# Mutations in a minibinder against bacterial 3-dehydroquinate dehydratase

The target was a bacterial 3-dehydroquinate dehydratase.

Target sequence: MAKPVIIRGLRLGEGMPKICIPLVEHTREGTLKEAQKLPGFSPDLAEWRADFFEDVLKPGCTVKILEDLRQILGDLPILFTYRTKKEGGAFEPPAQEYADLLLEAAGSHLADLFDVELSTSPDILKDLVSGIHSCGAKIILSSHNFKETPSFPDMVSKLHQMQALEADLAKIAVMPHCASDVLSLLSAVETVDREGQTPVIGMAMGGTGLISRLAGEVFGSAITFGAAEKASAPGQIDAAELRRILELLHNAL

Starting minibinder: MSEKEVILALVAVLMLMSGRRRRIRRMLKKNGITKEELRDFMKKNFPDYMDNFEEFAASDDDDQ

Co-folded model of the target and the binder:
């Protein structure tokens, strides 16, 4: 089992999976309104899906929201995520603008953890990882396949690549088409987690993959994602039900 | 999804991946789940893996 990553006292990669609730609003006002509701759901950390924010690429706008988010959320860890179109988001920025955005947010010292896509151009990726670490923040390197589930060796290799690139946590998300795909994803996560280098985050998307969002304590997935009020997509689960199920499984072991 | 169904899902996945029979048997006993209940769950949700279940079920009878 990997050494835990510690953020504001939260121990990622140890014990039950930590519950992350994403904020996915288009406006500053909407984002802050939803953030004010988050304490009522008792998440372990919040994710700001900044790619949904209409002015995200406008200089300084994300830092202003992060200031407000820190005030509203207090000491709750914040994961900053810009999801590009190639990894399932709505818009594909130039790679340097993507990197500049993450570096601006990291330099504010208001967010704690940054999702960095492994598919980022190699030269930019290396500078981005180094820059975020220089700001004292932690990194999730991530890879998303919305089409299919890669082979077991390819998934393991990708997680190892993330670790070699100095990820604090390695994340893989895949689209299963059968039960075998889900088992393969869980096996890859468990294999890499058992090696004890970095915590792993793994999920098989959609309703078929639901067990991958629930069983992380057994298979070594450090973070699982829940919705604040109600699930809005197939395979998504609300945070309260997710917590109940995680505790149920913990007690059943 | 009921509490029993959630536990059954975890047991099924553990059986298909790890083959840790003693852990699985302990979980079934601890949670009041019969082998017949696991069989029915596997048939509905993992029909292509019934050979794996039958191997588990046969070894449980022989090893106990």

All structures and outcomes described here were predicted computationally, and none was tested by experiment.

1. The first round put valine in place of the binder's Leu10 and isoleucine in place of Lys30, and the modelled interface deteriorated. Leu10, in the first helix, had rested against the target's Val218 and Leu249, while Lys30, in the second, had hydrogen-bonded to the target backbone at Asn251. The variant could not be placed reliably. Valine's shorter reach or isoleucine's lack of a side-chain donor could be responsible, and the starting sequence remained the working design.

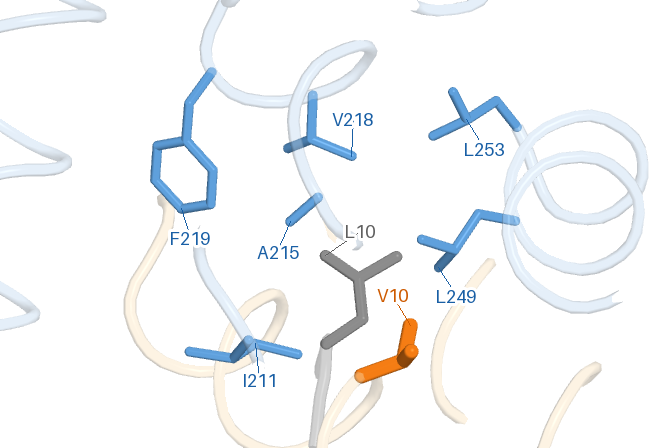
Valine in place of Leu10, with the old side chain gray, the new one orange and target residues, including Val218 and Leu249, blue. The close-ups each come from a single predicted structure, whose polar contacts are dashed; the description keeps to bonds found in a majority of the models.

2. Glutamine in place of Met17, together with aspartate in place of Asn31, was predicted to weaken binding greatly. Met17 had lain against the target's Leu186, Ser187 and Phe219, and Asn31 against its Ala252. No dependable binding mode emerged. Both mutations added polarity beside largely nonpolar surface, a plausible cost that could not be apportioned between them.

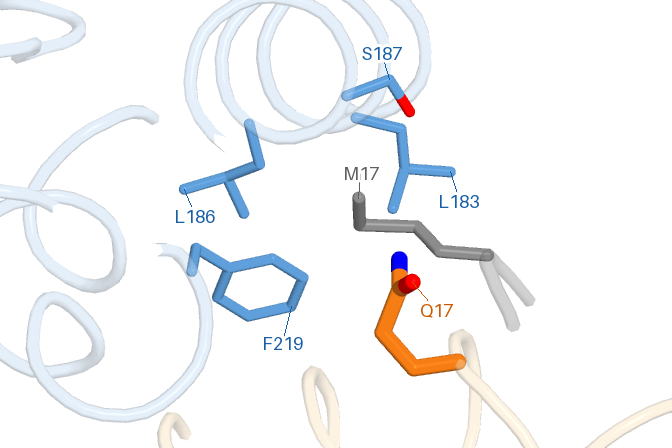
Glutamine in place of Met17, beside the target's Leu186, Ser187 and Phe219.

3. With arginine in place of Tyr49, the modelled interface was essentially as good as before. This loop position exchanged a nonpolar contact with the target's Leu183 for a hydrogen bond to its Ser180. The trade seemed roughly even, and the working design kept tyrosine.

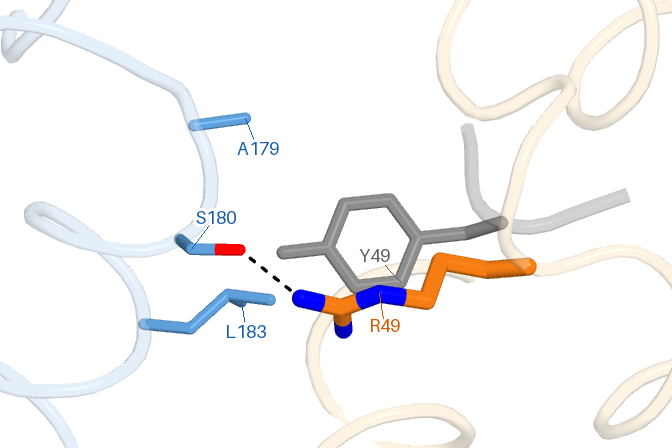
Arginine in place of Tyr49, near the target's Ala179, Ser180 and Leu183.

4. Isoleucine in place of both Ala9 and Tyr49 was computed to be unfavorable. Ala9, in the first helix, had only grazed the target's Ile211, while Tyr49 had leaned on its Leu183. The variant's position on the target was uncertain, so crowding at position 9 and loss of the aromatic ring both remained possible causes.

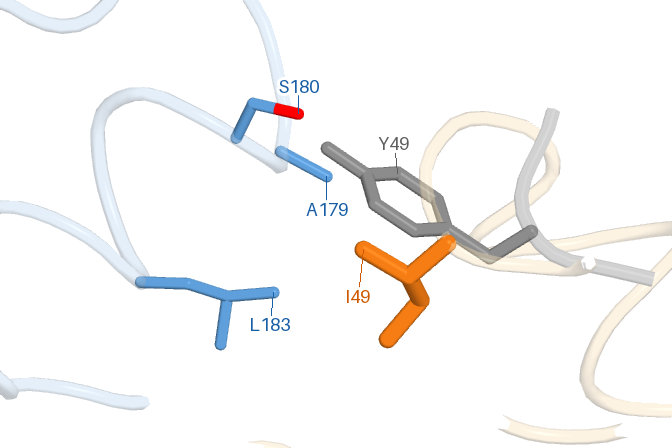
Isoleucine in place of Tyr49, near the target's Ala179, Ser180 and Leu183.

5. Glutamine in place of Glu3 was predicted to weaken binding. Near the start of the first helix, Glu3 had touched the target's Leu248, and the variant gave no trustworthy pose for comparison. Since glutamine is about the same size, the lost negative charge may have mattered, although the leucine contact did not explain why.

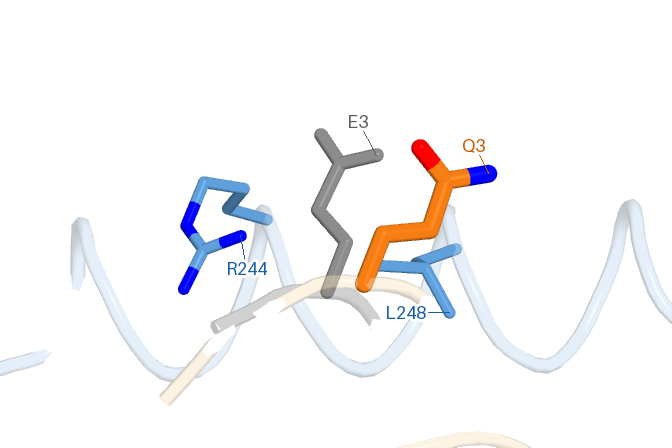
Glutamine in place of Glu3, with the target's Arg244 and Leu248.

6. The modelled interface deteriorated with alanine in place of Val13. From the first helix, the valine had nestled among the target's Leu183, Ile211 and Phe219. Alanine probably left that hydrophobic patch underfilled, though the complex was too uncertain to show it.

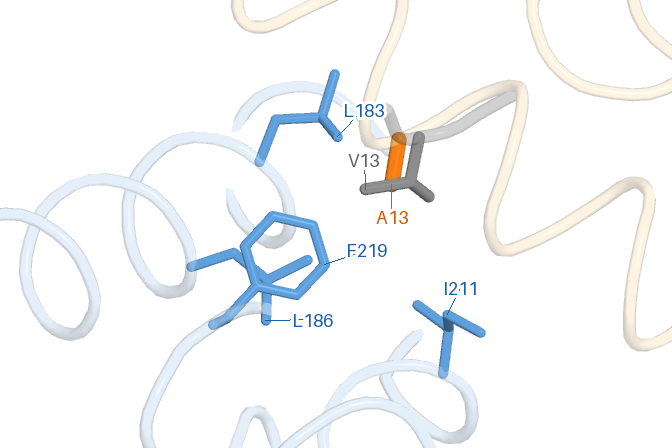
Alanine in place of Val13, among the target's Leu183, Leu186, Ile211 and Phe219.

7. Leucine in place of Ala9, this time as a lone mutation, was computed to be unfavorable. Alanine's glancing contact with the target's Ile211 gave way to a complex with no well-defined arrangement. Taken with round 4, this suggested that a light contact need not mean room for a larger side chain.

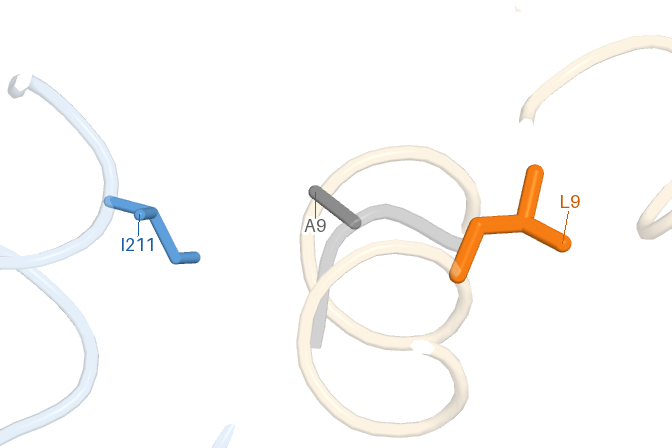
Leucine in place of Ala9 near the target's Ile211, with the variant laid onto the earlier design's pose.

8. Isoleucine went in place of both Val6 and Leu14, and the modelled interface improved greatly. Both positions lay in the first helix. Ile6 kept valine's contacts with the target's Leu248 and Leu249 and also reached Ile245. Ile14 stayed against the target's Val218 but lost leucine's contact with Phe219. Fuller hydrophobic packing at position 6 was an attractive explanation, but neither mutation was tested alone. Both were carried into the new working design.

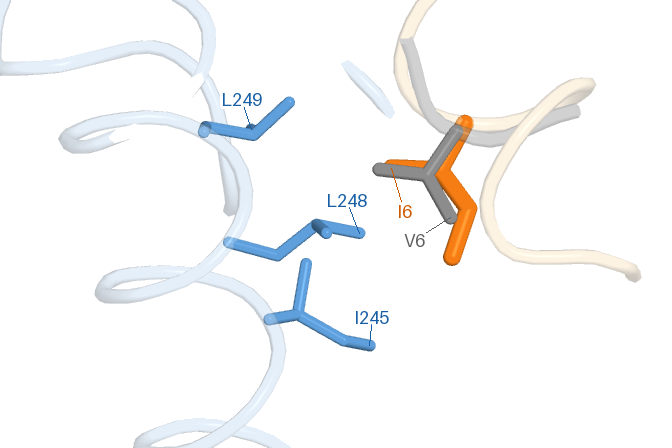
Isoleucine in place of Val6, beside the target's Ile245, Leu248 and Leu249.

9. Valine in place of the new Ile14 was predicted to weaken binding. Either residue touched the target's Val218, so the contacts did not account for the difference. Being a carbon smaller, valine may simply have buried less nonpolar surface.

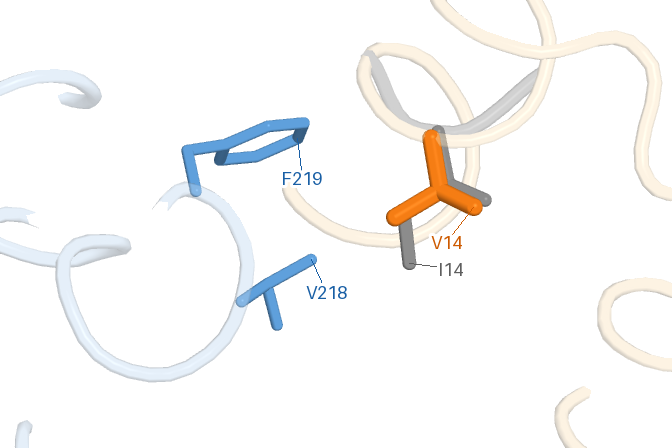
Valine in place of Ile14, next to the target's Val218 and Phe219.

10. With methionine in place of Phe46, the modelled interface deteriorated. The phenylalanine, in a binder loop, had sat against the target's Ala179, whereas methionine made no consistent contact. A rigid ring presumably held that surface better than a flexible chain.

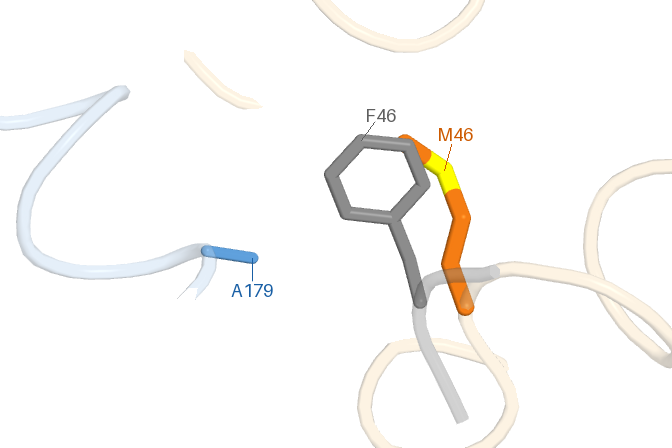
Methionine in place of Phe46, near the target's Ala179.

11. Glycine in place of Val13 was computed to be strongly unfavorable. It removed the side chain that had met the target's Leu183, Ile211 and Phe219, and the binder could no longer be positioned with confidence. As with alanine, lost packing was the likely cause, perhaps compounded by glycine's tendency to loosen a helix.

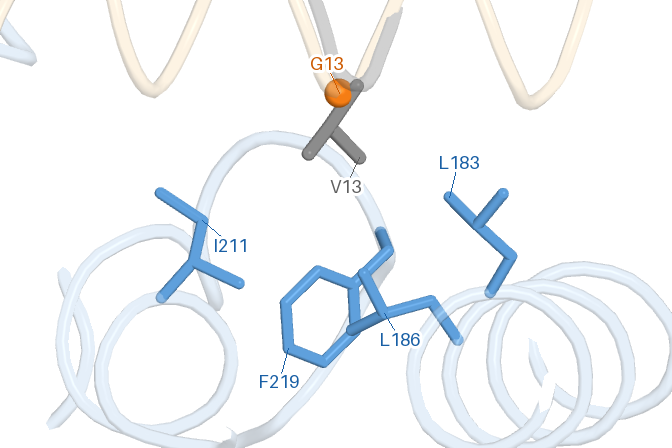
Glycine in place of Val13, among the target's Leu183, Leu186, Ile211 and Phe219.

12. Putting glutamine in place of Leu10 was predicted to weaken binding sharply. Glutamine still reached the target's Val218 and Leu249, but the binder shifted on the target. The likely penalty was burying a polar amide against side chains that could offer it no hydrogen bonds.

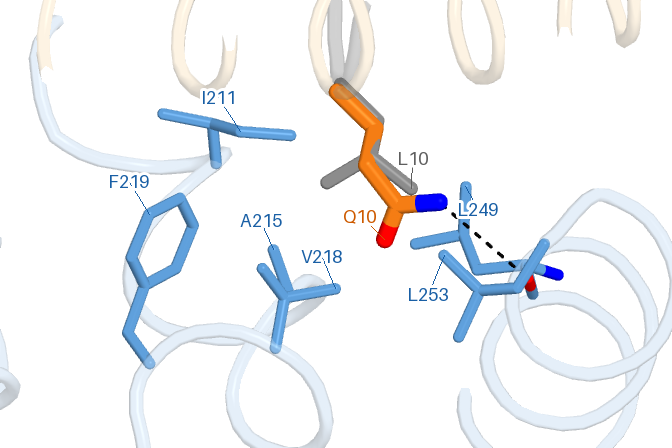
Glutamine in place of Leu10, with target residues including Val218, Phe219 and Leu249.

13. This round combined leucine in place of Ala9 with leucine in place of Ile14, and the modelled interface deteriorated severely. Ala9 had just brushed the target's Ile211 and Ile14 had touched its Val218, but the variant's contacts could not be read reliably. Leu9 had been unfavorable alone in round 7 and probably contributed, while the cost of restoring Leu14 remained unresolved.

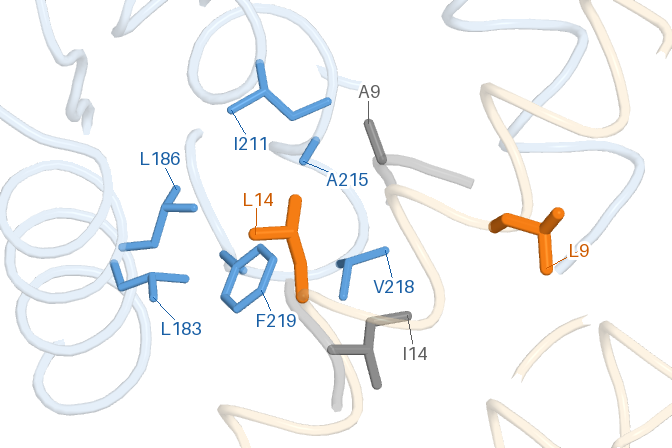
Leucine in place of both Ile14 and Ala9, with target residues including Ile211, Val218 and Phe219.

14. Aspartate in place of Glu3 was predicted to strengthen binding. In the working design, Glu3 by now formed a salt bridge with the target's Arg244 as well as touching Leu248, and aspartate preserved both interactions. The contacts therefore did not explain the gain, though a shorter acid may lose less freedom on pairing with arginine. Asp3 joined the working design.

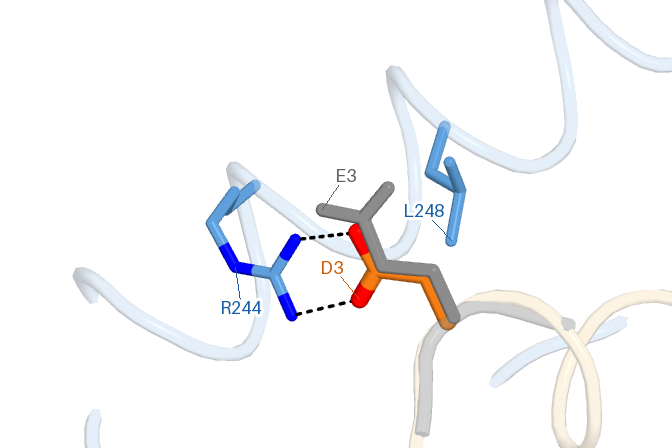
Aspartate in place of Glu3, with the target's Arg244 and Leu248.

15. Proline in place of Leu10 was computed to be highly unfavorable. Proline touched the target's Ala215 and Phe219 in addition to Val218 and Leu249, but the binder's Val13 lost contact with the target's Ile211. Lacking a backbone amide hydrogen, proline probably distorted the first helix at a cost its new contacts could not repay.

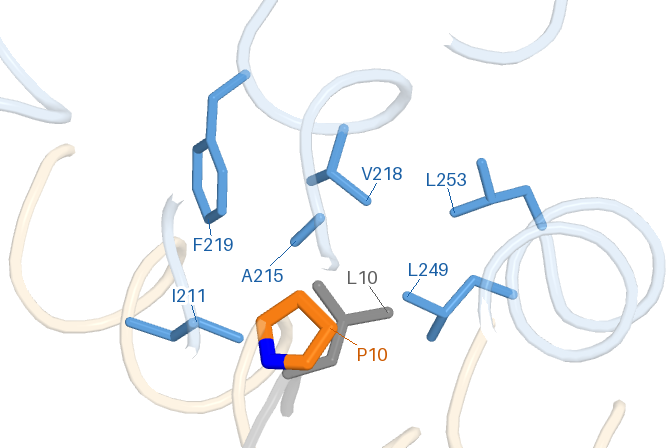
Proline in place of Leu10, with target residues including Ile211, Ala215, Val218 and Leu249.

16. Tyrosine in place of Phe53 left predicted binding about the same. Neither residue, in the binder's fourth helix, made lasting contact with the target, so the added hydroxyl presumably had little to act on. The mutation was not kept.

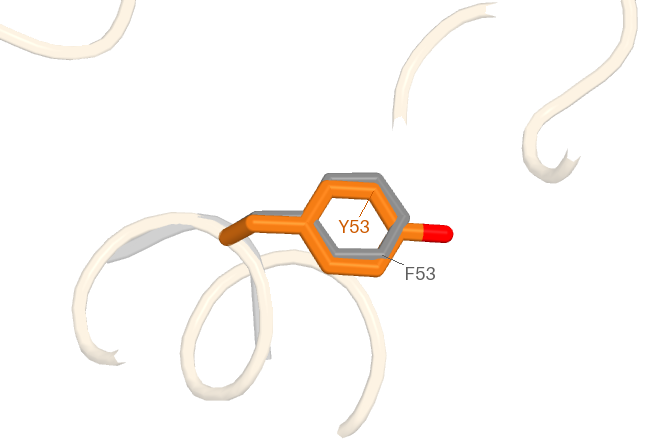
Tyrosine in place of Phe53, with no target residue close enough to be drawn.

17. With alanine in place of Met17, the modelled interface improved. Methionine had extended from the first helix to the target's Leu186, Ser187 and Phe219, whereas alanine met Leu183 and Phe219. Elsewhere, the binder's Leu10 gained the target's Ala215, its Ile14 reached Phe219, and its Ser18 hydrogen-bonded to Glu190. A small nonpolar residue may have let the helix settle closer, which the longer, polar glutamine of round 2 would not have allowed. Ala17 was carried forward.

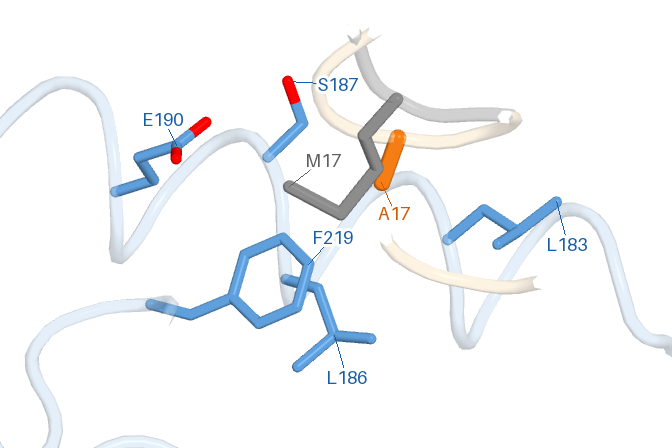
Alanine in place of Met17, with target residues including Leu183, Glu190 and Phe219.

18. Phenylalanine in place of Leu10 was computed to be roughly neutral. The ring kept leucine's contacts with the target's Ala215, Val218 and Leu249 and added Leu253, while the binder's Met27 picked up the target's Ala252. The site appeared to accept a larger hydrophobic residue without rewarding it, and leucine stayed.

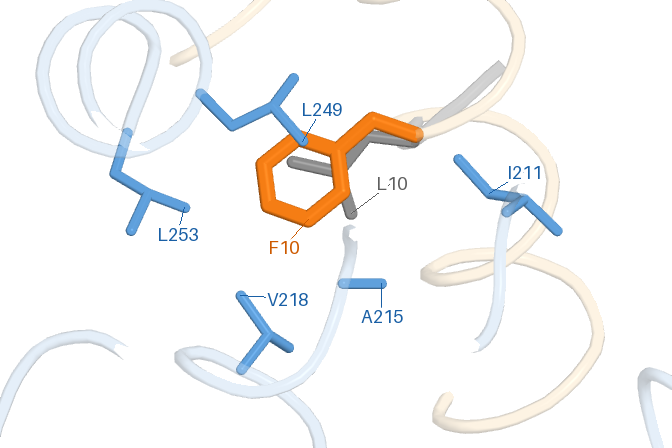
Phenylalanine in place of Leu10, with target residues including Ala215, Val218, Leu249 and Leu253.

The best design overall was the working design from round 17, with aspartate in place of Glu3, isoleucine in place of Val6 and Leu14, and alanine in place of Met17. Its interface was modelled with confidence and was greatly improved over the start.

Final sequence: MSDKEIILALVAVIMLASGRRRRIRRMLKKNGITKEELRDFMKKNFPDYMDNFEEFAASDDDDQ

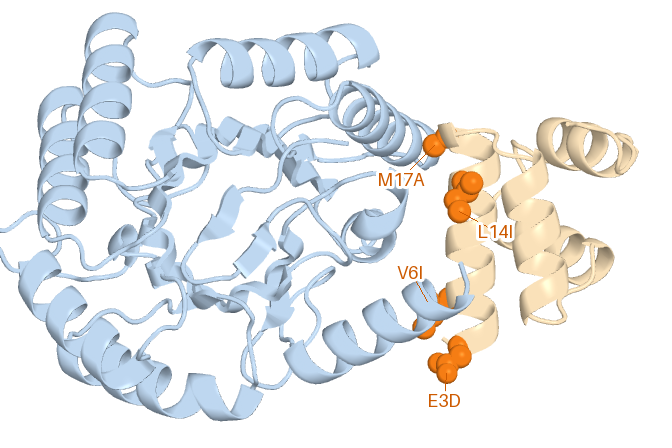
The whole final complex, with the target pale blue, the binder pale orange and the side chains that differ from the start as orange spheres.

The predictions favored a binder whose first helix laid a closely fitted hydrophobic face across the target's helices. That meant isoleucine at position 6 against the target's Ile245, Leu248 and Leu249, and leucine or phenylalanine at 10 against Ala215, Val218 and Leu249. Further along, they favored valine at 13 among Leu183, Leu186, Ile211 and Phe219, isoleucine at 14 against Val218 and Phe219, and small alanines at 9 and 17. The binder's Ile7, Leu16 and Met27 extended this surface but were never varied. In the loop, phenylalanine was preferred to methionine at 46, while 49 accepted tyrosine or arginine.

Polar contacts bordered this core. An acid at binder position 3, preferably aspartate, paired with the target's Arg244, and the binder's Ser18 and Arg20 engaged Glu190, although Arg20 also lay near the like charge of the target's Arg194. The binder's Arg23, Lys30 and Asn31 hydrogen-bonded to the target's C-terminal backbone, but their separate contributions were not tested. The predictions argued against removing the charge at 3, adding bulk at 9, shrinking 13 or 14, and especially against glutamine or proline at 10 and glycine at 13.